Antibody edits against an Agricanvirus virion structural protein

The binder, an antibody Fv, covers a mostly helical surface of an Agricanvirus virion structural protein. Basic side chains lie in one part of this patch and acidic ones in another, with polar amides and accessible backbone among them.

Target sequence: MKQVAANVNVLSVDYRFGAKQMETYAKFITDALTAGRKVFIYADKEARAKVNELFPNVLGQEVMEKVLVRAYPISELTAVNVGRGMSNMSAIFISETGRYTDLITKTFSVVTGHDALIVECSEVVA

Starting design: VH: QVQLQESGPGLVKPSQTLSLTCSFSGFSLTSKNSSVGWIRQPSGKGLEWLAHIWYSGKTYYNPSLKSRLTISKDTSKNQVSLKITSVTAADTAVYFCAHLKGGPGTLSYWGQGTLVTVSS VL: DIQMTQSTSSLSASVGDRVTITCRASQSVDERLNWYQQKPGKAVKLLIYYADLDKSGVPSRFSGSGSGTDYTLTISSLQQEDFATYFCQQFLNGLVTFGQGTKLEIK

Predicted starting complex, target first:
Amino acid sequence: MKQVAANVNVLSVDYRFGAKQMETYAKFITDALTAGRKVFIYADKEARAKVNELFPNVLGQEVMEKVLVRAYPISELTAVNVGRGMSNMSAIFISETGRYTDLITKTFSVVTGHDALIVECSEVVA
Amino acid sequence: QVQLQESGPGLVKPSQTLSLTCSFSGFSLTSKNSSVGWIRQPSGKGLEWLAHIWYSGKTYYNPSLKSRLTISKDTSKNQVSLKITSVTAADTAVYFCAHLKGGPGTLSYWGQGTLVTVSS
Amino acid sequence: DIQMTQSTSSLSASVGDRVTITCRASQSVDERLNWYQQKPGKAVKLLIYYADLDKSGVPSRFSGSGSGTDYTLTISSLQQEDFATYFCQQFLNGLVTFGQGTKLEIK
Repeated sequence: MKQVAANVNVLSVDYRFGAKQMETYAKFITDALTAGRKVFIYADKEARAKVNELFPNVLGQEVMEKVLVRAYPISELTAVNVGRGMSNMSAIFISETGRYTDLITKTFSVVTGHDALIVECSEVVA
Repeated sequence: QVQLQESGPGLVKPSQTLSLTCSFSGFSLTSKNSSVGWIRQPSGKGLEWLAHIWYSGKTYYNPSLKSRLTISKDTSKNQVSLKITSVTAADTAVYFCAHLKGGPGTLSYWGQGTLVTVSS
Repeated sequence: DIQMTQSTSSLSASVGDRVTITCRASQSVDERLNWYQQKPGKAVKLLIYYADLDKSGVPSRFSGSGSGTDYTLTISSLQQEDFATYFCQQFLNGLVTFGQGTKLEIK
């Protein structure tokens, strides 16, 4: 995992939902909720299905009630609006590619009270 | 694979307590992602959620009915029970149980339902 | 209490038609909305969960969309077996409310 700003880390993986990746996501979410932050997951449709299938097995449904799962930004304007619209929030971004990683990093690095985990994967899960 | 079956008395007199049992297979109430709930449908009408219970024993009730409802589980028997006190004709309905999976309110698998009639 | 309104109680369409069923919540439900199909004498089937996610084994002609208070279920090409009643359902904060249902009739 590579820190690219004080509050932004990039996780480059071969698999988006392997056991090691799930541990990383669970720790990020648990730490964020313990800190009193709002928790968002921005993901493409296939990843959102996997999040809703798999994350409750690790975190429990009660914890997942506190996590908001949103569509991944599909344009430059949408990515900027996501970063600027957050306040006191922790966000995981899960994409098939890293298309908006640099823009999300720039947006989050100038907003205080946020942190982000950006997941980049070379393997597309169908 | 996942199967749920409701059982109940068929006929209940007004003012009595209605007791229902859901027996299920293909999953267990031992995992964090497991819950069973109850839904009813009066003839020719819509669906009304009643209650659900999680693996932990945590319960959720329809607020408009909460004072009359009790949901409980027997994890070793793969059963969930619902009691409705002080029944009236308005409680006549088909009663379904369902497995909640894929979200805290996602009723992924349903039983076929059992008719309960409240009549003197 | 969150009310779910399906403004159309009955809808007639022909095989091959594109059909849209709507659902409105009395307040935002943050895409915590599911769609179900009920046929007489059959177990209720989940079609769509979290507004747009497809339940495994559901035909691809079924899709969901919407956000906030307004949600839709679309059947892209109606088939004979799609004659049924369709319910939306919210699950915000662990509580569940159904819409009153939309009966889809085949012309």

Numbering runs sequentially along each chain, and binder residues are marked heavy or light. Every structure and binding effect described here is computed, not measured. Each trial edits the reference, the best design so far, and is compared with it.

1. What does heavy Pro104Glu + light Arg32Thr do? Prediction: the pair greatly weakens binding. In the reference, both residues rest against target Glu65, and light Arg32 hydrogen-bonds to the backbone of target Glu65 and Val67. The variant has no reliable modelled placement. Threonine may be too short to reach that backbone, and the new glutamate may repel target Glu65.

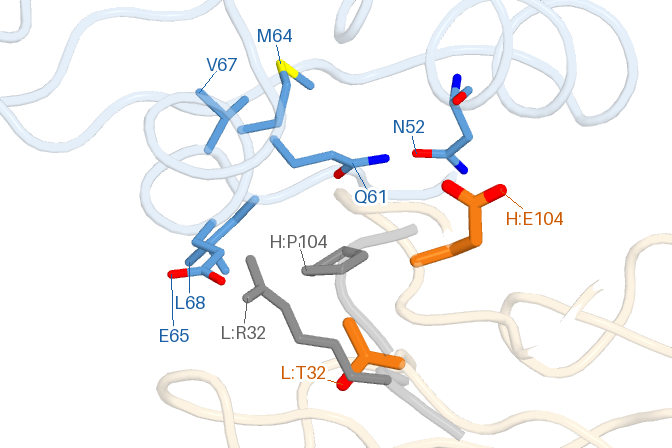
Heavy Pro104Glu + light Arg32Thr, overlaid on the reference pose near target Glu65 and Val67, with old side chains gray, new ones orange and target residues blue. Here and below, any dashes link polar atoms that lie close in one sampled model; some don't hold up in repeat predictions, and the text doesn't count them.

2. How does light Tyr49Arg + light Asp54Gly fare? Prediction: binding weakens sharply. Light Tyr49, in the framework, only grazes target Ala49 and Asn52, while light Asp54 forms a salt bridge with target Lys45. The variant cannot be placed with confidence. Removing an acid and adding a base plausibly suits this positively charged stretch poorly.

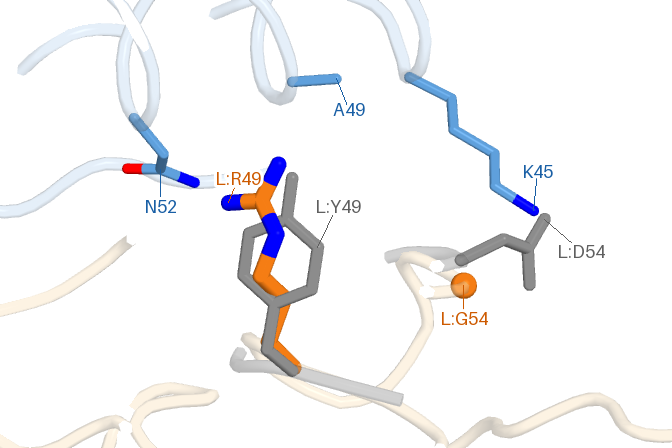
Light Tyr49Arg + light Asp54Gly beside target Lys45, Ala49 and Asn52.

3. What follows from light Arg32Leu + light Asp54Trp? Prediction: much weaker binding, with no dependable pose. Leucine's side chain cannot donate the hydrogen bonds that light Arg32 gives the target backbone, and tryptophan cannot replace the salt bridge to target Lys45. Either loss could account for the result.

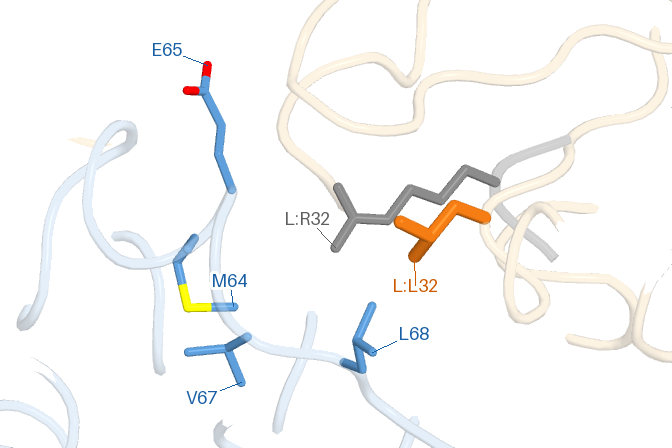
Light Arg32Leu with target Met64, Glu65, Val67 and Leu68.

4. What about heavy Asn33Ser + light Asp30Asn? Prediction: these edits strengthen binding, and the variant becomes the reference. Heavy Ser33 keeps asparagine's contact with target Pro56 and its hydrogen bond to target Asn57, and now also sits snugly against the latter. Light Asn30 trades a salt bridge with target Arg70 for packing against target Leu68 and Arg70. The smaller serine may fit better, but neither edit can be credited alone.

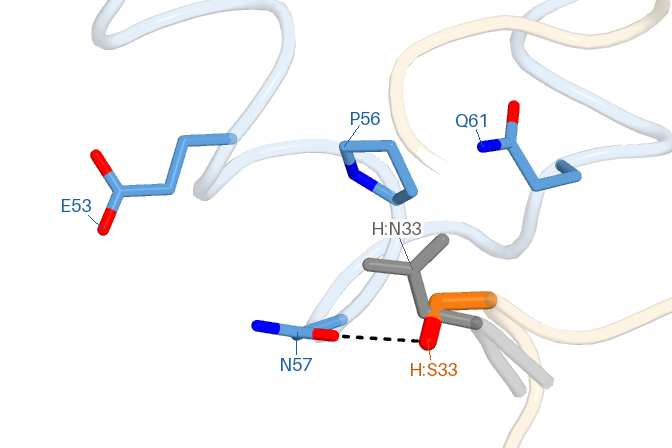
Heavy Asn33Ser near target Pro56, Asn57 and Gln61.

5. Where does light Tyr50Arg + light Asp52Leu lead? Prediction: it weakens binding severely. In the reference, light Tyr50 lies against target Asn52, while light Asp52 pairs with target Arg48 and hydrogen-bonds through its backbone to target Lys45. The variant's position is uncertain, but losing that acid and adding arginine probably spoils the charge match.

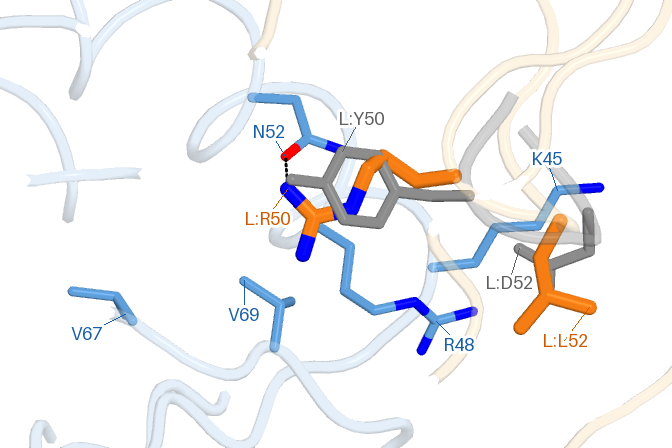
Light Tyr50Arg + light Asp52Leu with target Lys45, Arg48 and Asn52.

6. How does binding respond to heavy Ser56Arg + light Asp52Gln? Prediction: it weakens greatly, and no trustworthy pose emerges. Heavy Ser56 hydrogen-bonds to target Glu62 in the reference, and arginine, despite its complementary charge, may be too large there. Light Gln52 is polar but neutral, so it cannot keep the salt bridge to target Arg48.

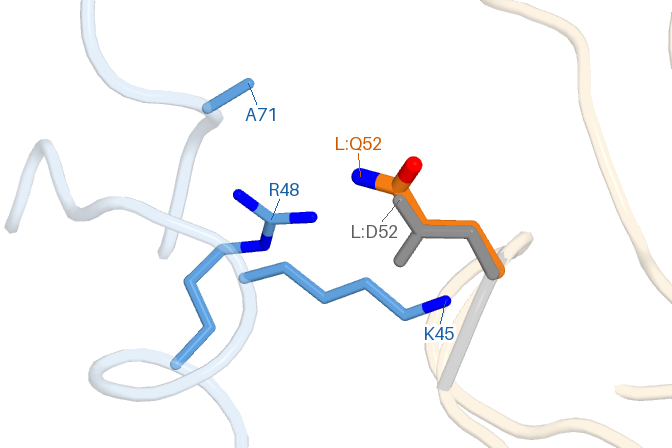
Light Asp52Gln, overlaid on the reference pose near target Lys45, Arg48 and Ala71.

7. What happens with heavy Gly102Val + light Tyr49Ile? Prediction: the combination weakens binding. Heavy Gly102 brushes target Asn52 and Gln61, whereas valine brushes only the former. Light Ile49 loses tyrosine's faint contacts with target Ala49 and Asn52. Such marginal changes do not clearly explain the outcome.

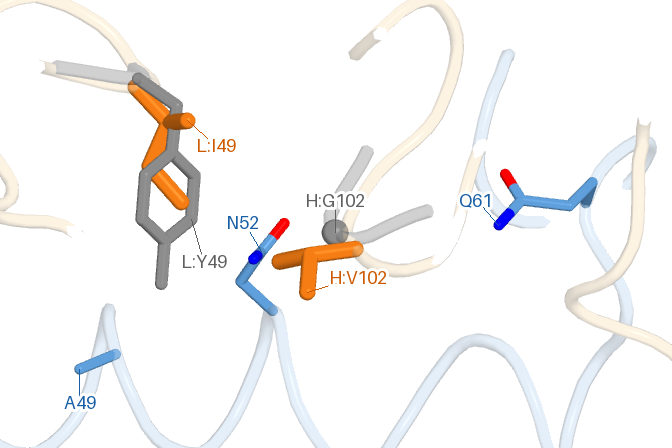
Heavy Gly102Val + light Tyr49Ile with target Ala49, Asn52 and Gln61.

8. What comes of light Lys55Gln + light Gly94Lys? Prediction: binding strengthens, and both edits join the reference. Light position 55 has no lasting target contact with either side chain. Light Lys94 settles against target Glu65, which glycine scarcely reaches, and their opposite charges may help. Elsewhere, heavy Ser35 and the backbone of heavy Ser33 gain hydrogen bonds to target Gln61, and heavy Trp54 meets target Glu65. Heavy Lys58 and heavy Tyr60 lose contacts with target Glu62 and Glu65, respectively. The benefit could come from either edit or both.

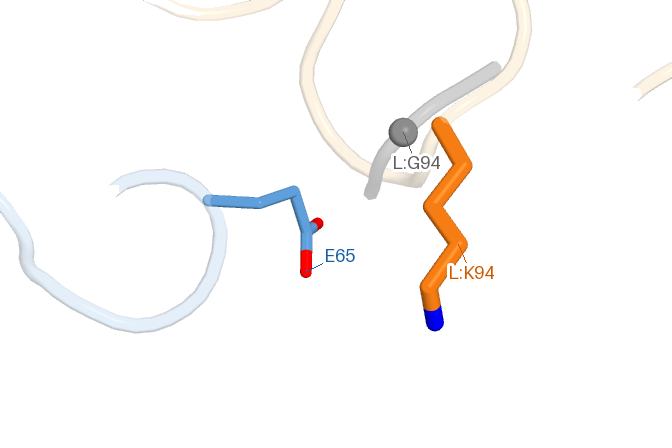
Light Gly94Lys beside target Glu65.

9. What is the effect of heavy Pro104Gly + light Arg32Lys? Prediction: far weaker binding. In this reference, heavy Pro104 lies against target Met64 and Glu65. Light Arg32 hydrogen-bonds to the backbone of target Met64, Glu65 and Val67, and forms a salt bridge with that glutamate. Glycine and lysine merely skim target Gln61 and Leu68, respectively, and heavy Lys32 loses its hold on target Val58 and Leu59. Proline's rigidity and arginine's branched tip may both matter.

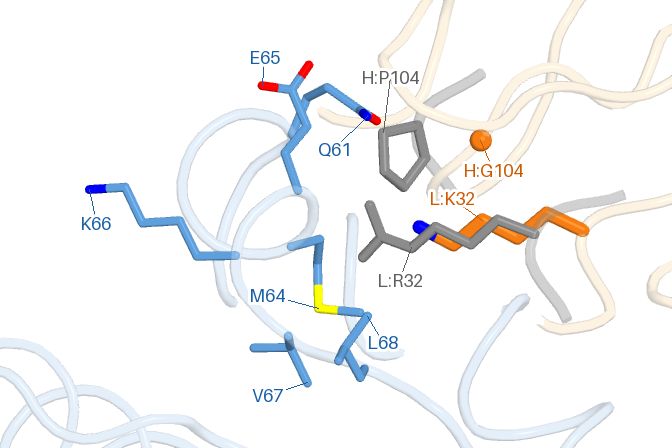
Heavy Pro104Gly + light Arg32Lys near target Gln61, Met64, Glu65, Val67 and Leu68.

10. How does heavy Lys32Phe + light Arg32His compare? Prediction: it weakens binding sharply, leaving the pose unresolved. Heavy Lys32 runs along target Val58, Leu59 and Gly60 and hydrogen-bonds to the valine's backbone. Phenylalanine's ring has no donor for such a bond, and histidine probably lacks the reach of light Arg32.

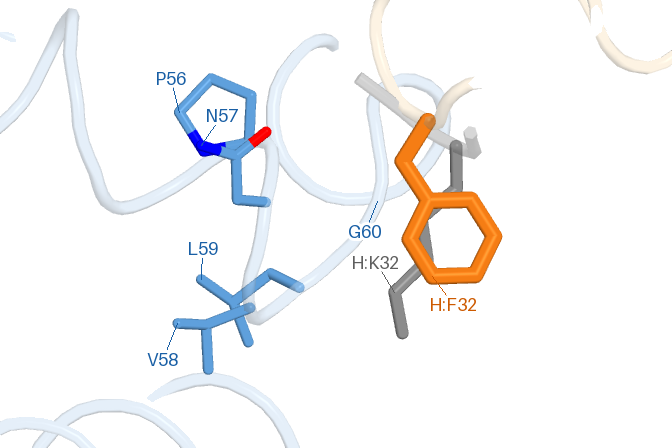
Heavy Lys32Phe alongside target Val58, Leu59 and Gly60.

11. And light Arg32Lys + light Lys94Gly? Prediction: together they weaken binding. Of arginine's network, light Lys32 retains only a hydrogen bond to the backbone of target Glu65, a residue that light Gly94 hardly contacts. Heavy Lys58 and heavy Tyr60 regain their earlier contacts, while heavy Lys32 and heavy Ser33 lose some packing. Positive charge alone seems not to reproduce arginine's role, though the second edit may share the cost.

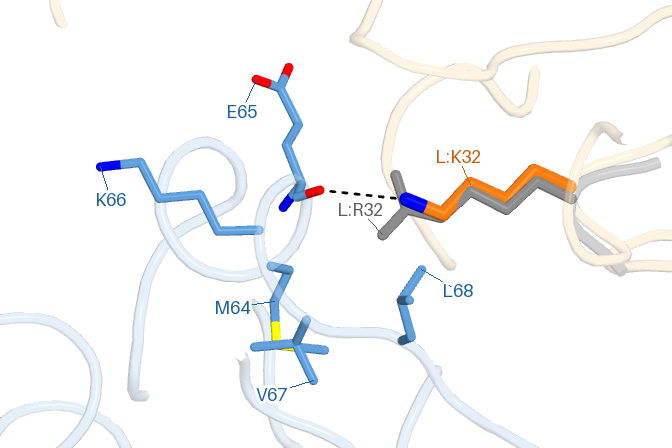
Light Arg32Lys with target Met64 through Leu68.

12. What does heavy Ser33Thr + light Tyr50Thr bring? Prediction: a large weakening of binding. Heavy Thr33 still touches target Pro56 and Asn57 but lacks serine's hydrogen bonds to target Asn57 and Gln61. Light Thr50 only grazes target Arg48 and Asn52, although light Tyr49 now leans on that asparagine. Heavy Lys32 also releases target Val58 and Leu59. An added methyl may displace the heavy loop, and the missing ring may loosen the light chain's fit.

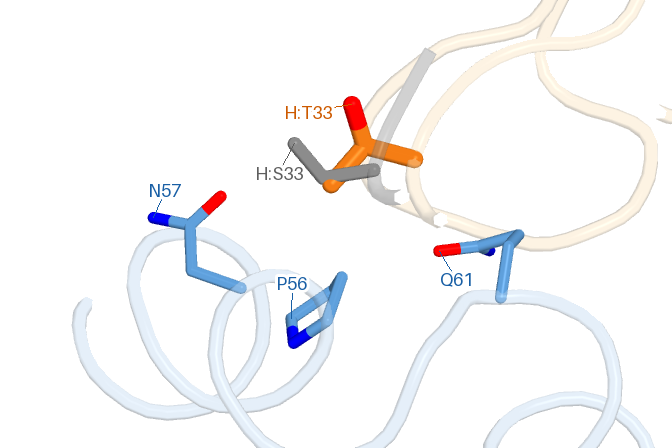
Heavy Ser33Thr beside target Pro56, Asn57 and Gln61.

13. What should we expect from light Arg32Ile + light Tyr49Phe? Prediction: binding becomes much weaker, and the complex has no reliable arrangement. Light Phe49 removes just a hydroxyl at the interface's margin, whereas light Ile32 removes the group that bonds to target Glu65 and the nearby backbone. The latter seems the likelier cause, though it is not isolated.

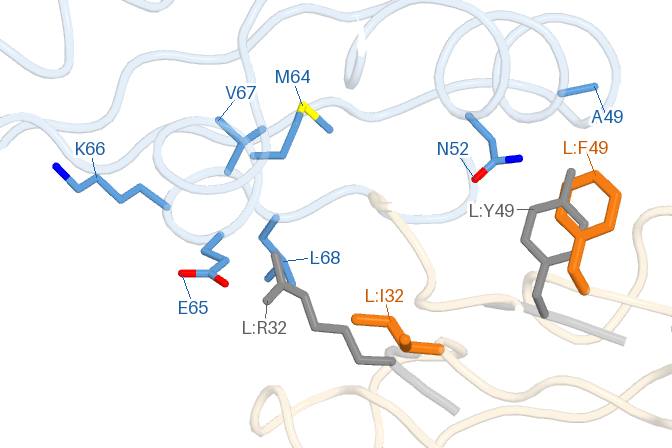
Light Arg32Ile + light Tyr49Phe with target Ala49, Asn52, Glu65 and Val67.

14. How does heavy Ser33Leu + light Arg32Glu turn out? Prediction: the pair severely weakens binding. With no convincing pose, the reasons must be inferred. Leucine lacks serine's hydroxyl and may crowd target Pro56 and Asn57, while light Glu32 would face the like charge of target Glu65.

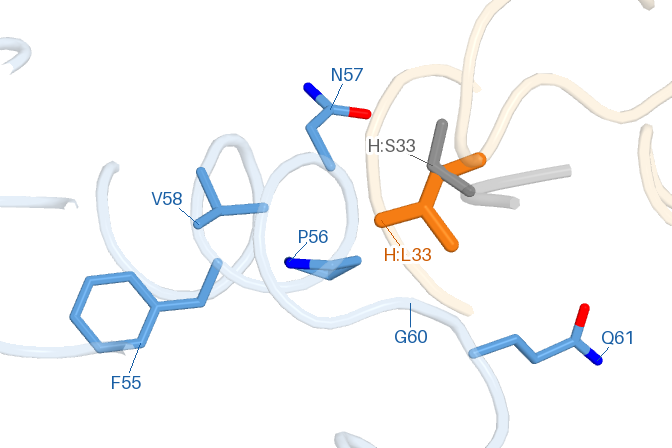
Heavy Ser33Leu near target Pro56, Asn57 and Gln61.

15. What results from heavy Gly102Trp + light Tyr50Gln? Prediction: they greatly weaken binding. Heavy Trp102 presses against target Pro56, Gln61 and Glu65 but loses glycine's backbone hydrogen bond to that glutamine. Light Gln50 replaces ring packing with a hydrogen bond to target Asn52. Heavy Ser31 and heavy Tyr60 gain hydrogen bonds, yet heavy Lys32 loses target Val58 and Leu59. The added bulk may create contacts at the expense of better ones.

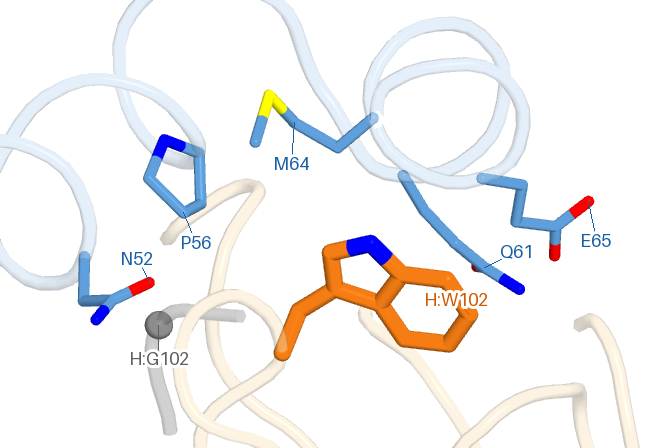
Heavy Gly102Trp among target Pro56, Gln61 and Glu65.

16. What changes with heavy Ser34Lys + heavy Ser56Ala? Prediction: binding is far weaker. Heavy Lys34 gives up serine's slight contact with target Gln61 and finds no stable partner on the target. Heavy Ala56 lacks the hydroxyl that bonds to target Glu62. Heavy Lys32 also loses packing and its backbone bond to target Gln61, suggesting that its loop is disturbed.

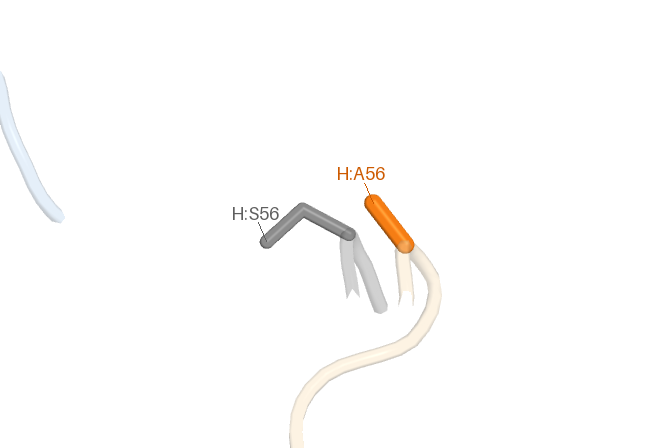
Heavy Ser56Ala, with the reference binder overlaid on the new pose and no target residue near enough to draw.

The best design overall is that of trial 8, carrying heavy Asn33Ser + light Asp30Asn + light Lys55Gln + light Gly94Lys. Together these edits are predicted to strengthen binding greatly over the start, and the interface is modelled with confidence.

Final design: VH: QVQLQESGPGLVKPSQTLSLTCSFSGFSLTSKSSSVGWIRQPSGKGLEWLAHIWYSGKTYYNPSLKSRLTISKDTSKNQVSLKITSVTAADTAVYFCAHLKGGPGTLSYWGQGTLVTVSS VL: DIQMTQSTSSLSASVGDRVTITCRASQSVNERLNWYQQKPGKAVKLLIYYADLDQSGVPSRFSGSGSGTDYTLTISSLQQEDFATYFCQQFLNKLVTFGQGTKLEIK

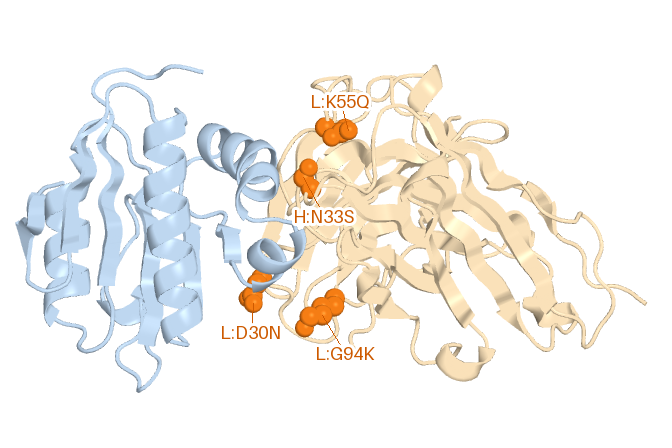
The whole final complex, with the target pale blue, the binder pale orange and side chains that differ from the start as orange spheres.

What, then, does this target want? Because the edits come in pairs, each single-position preference is an inference. Around target Glu65, the predictions favor arginine at light 32 to engage both side chain and backbone, supported by heavy Pro104, heavy Trp54 and light Lys94. Opposite target Arg48 and Lys45 they favor acids at light 52 and 54, with light Tyr50 and light Leu53 providing packing. Light Glu31 pairs with target Arg70.

From target Pro56 to Glu62, the predictions favor heavy Lys32 lying along the backbone, small hydrogen-bonding serines at heavy 33, 35 and 56, and glycine at heavy 102, whose backbone joins that of heavy Leu100 in bonding to target Gln61. They disfavor replacing light Arg32, removing the acids at light 52 and 54 or the ring at light 50, and adding bulk where the heavy loops close around target Gln61.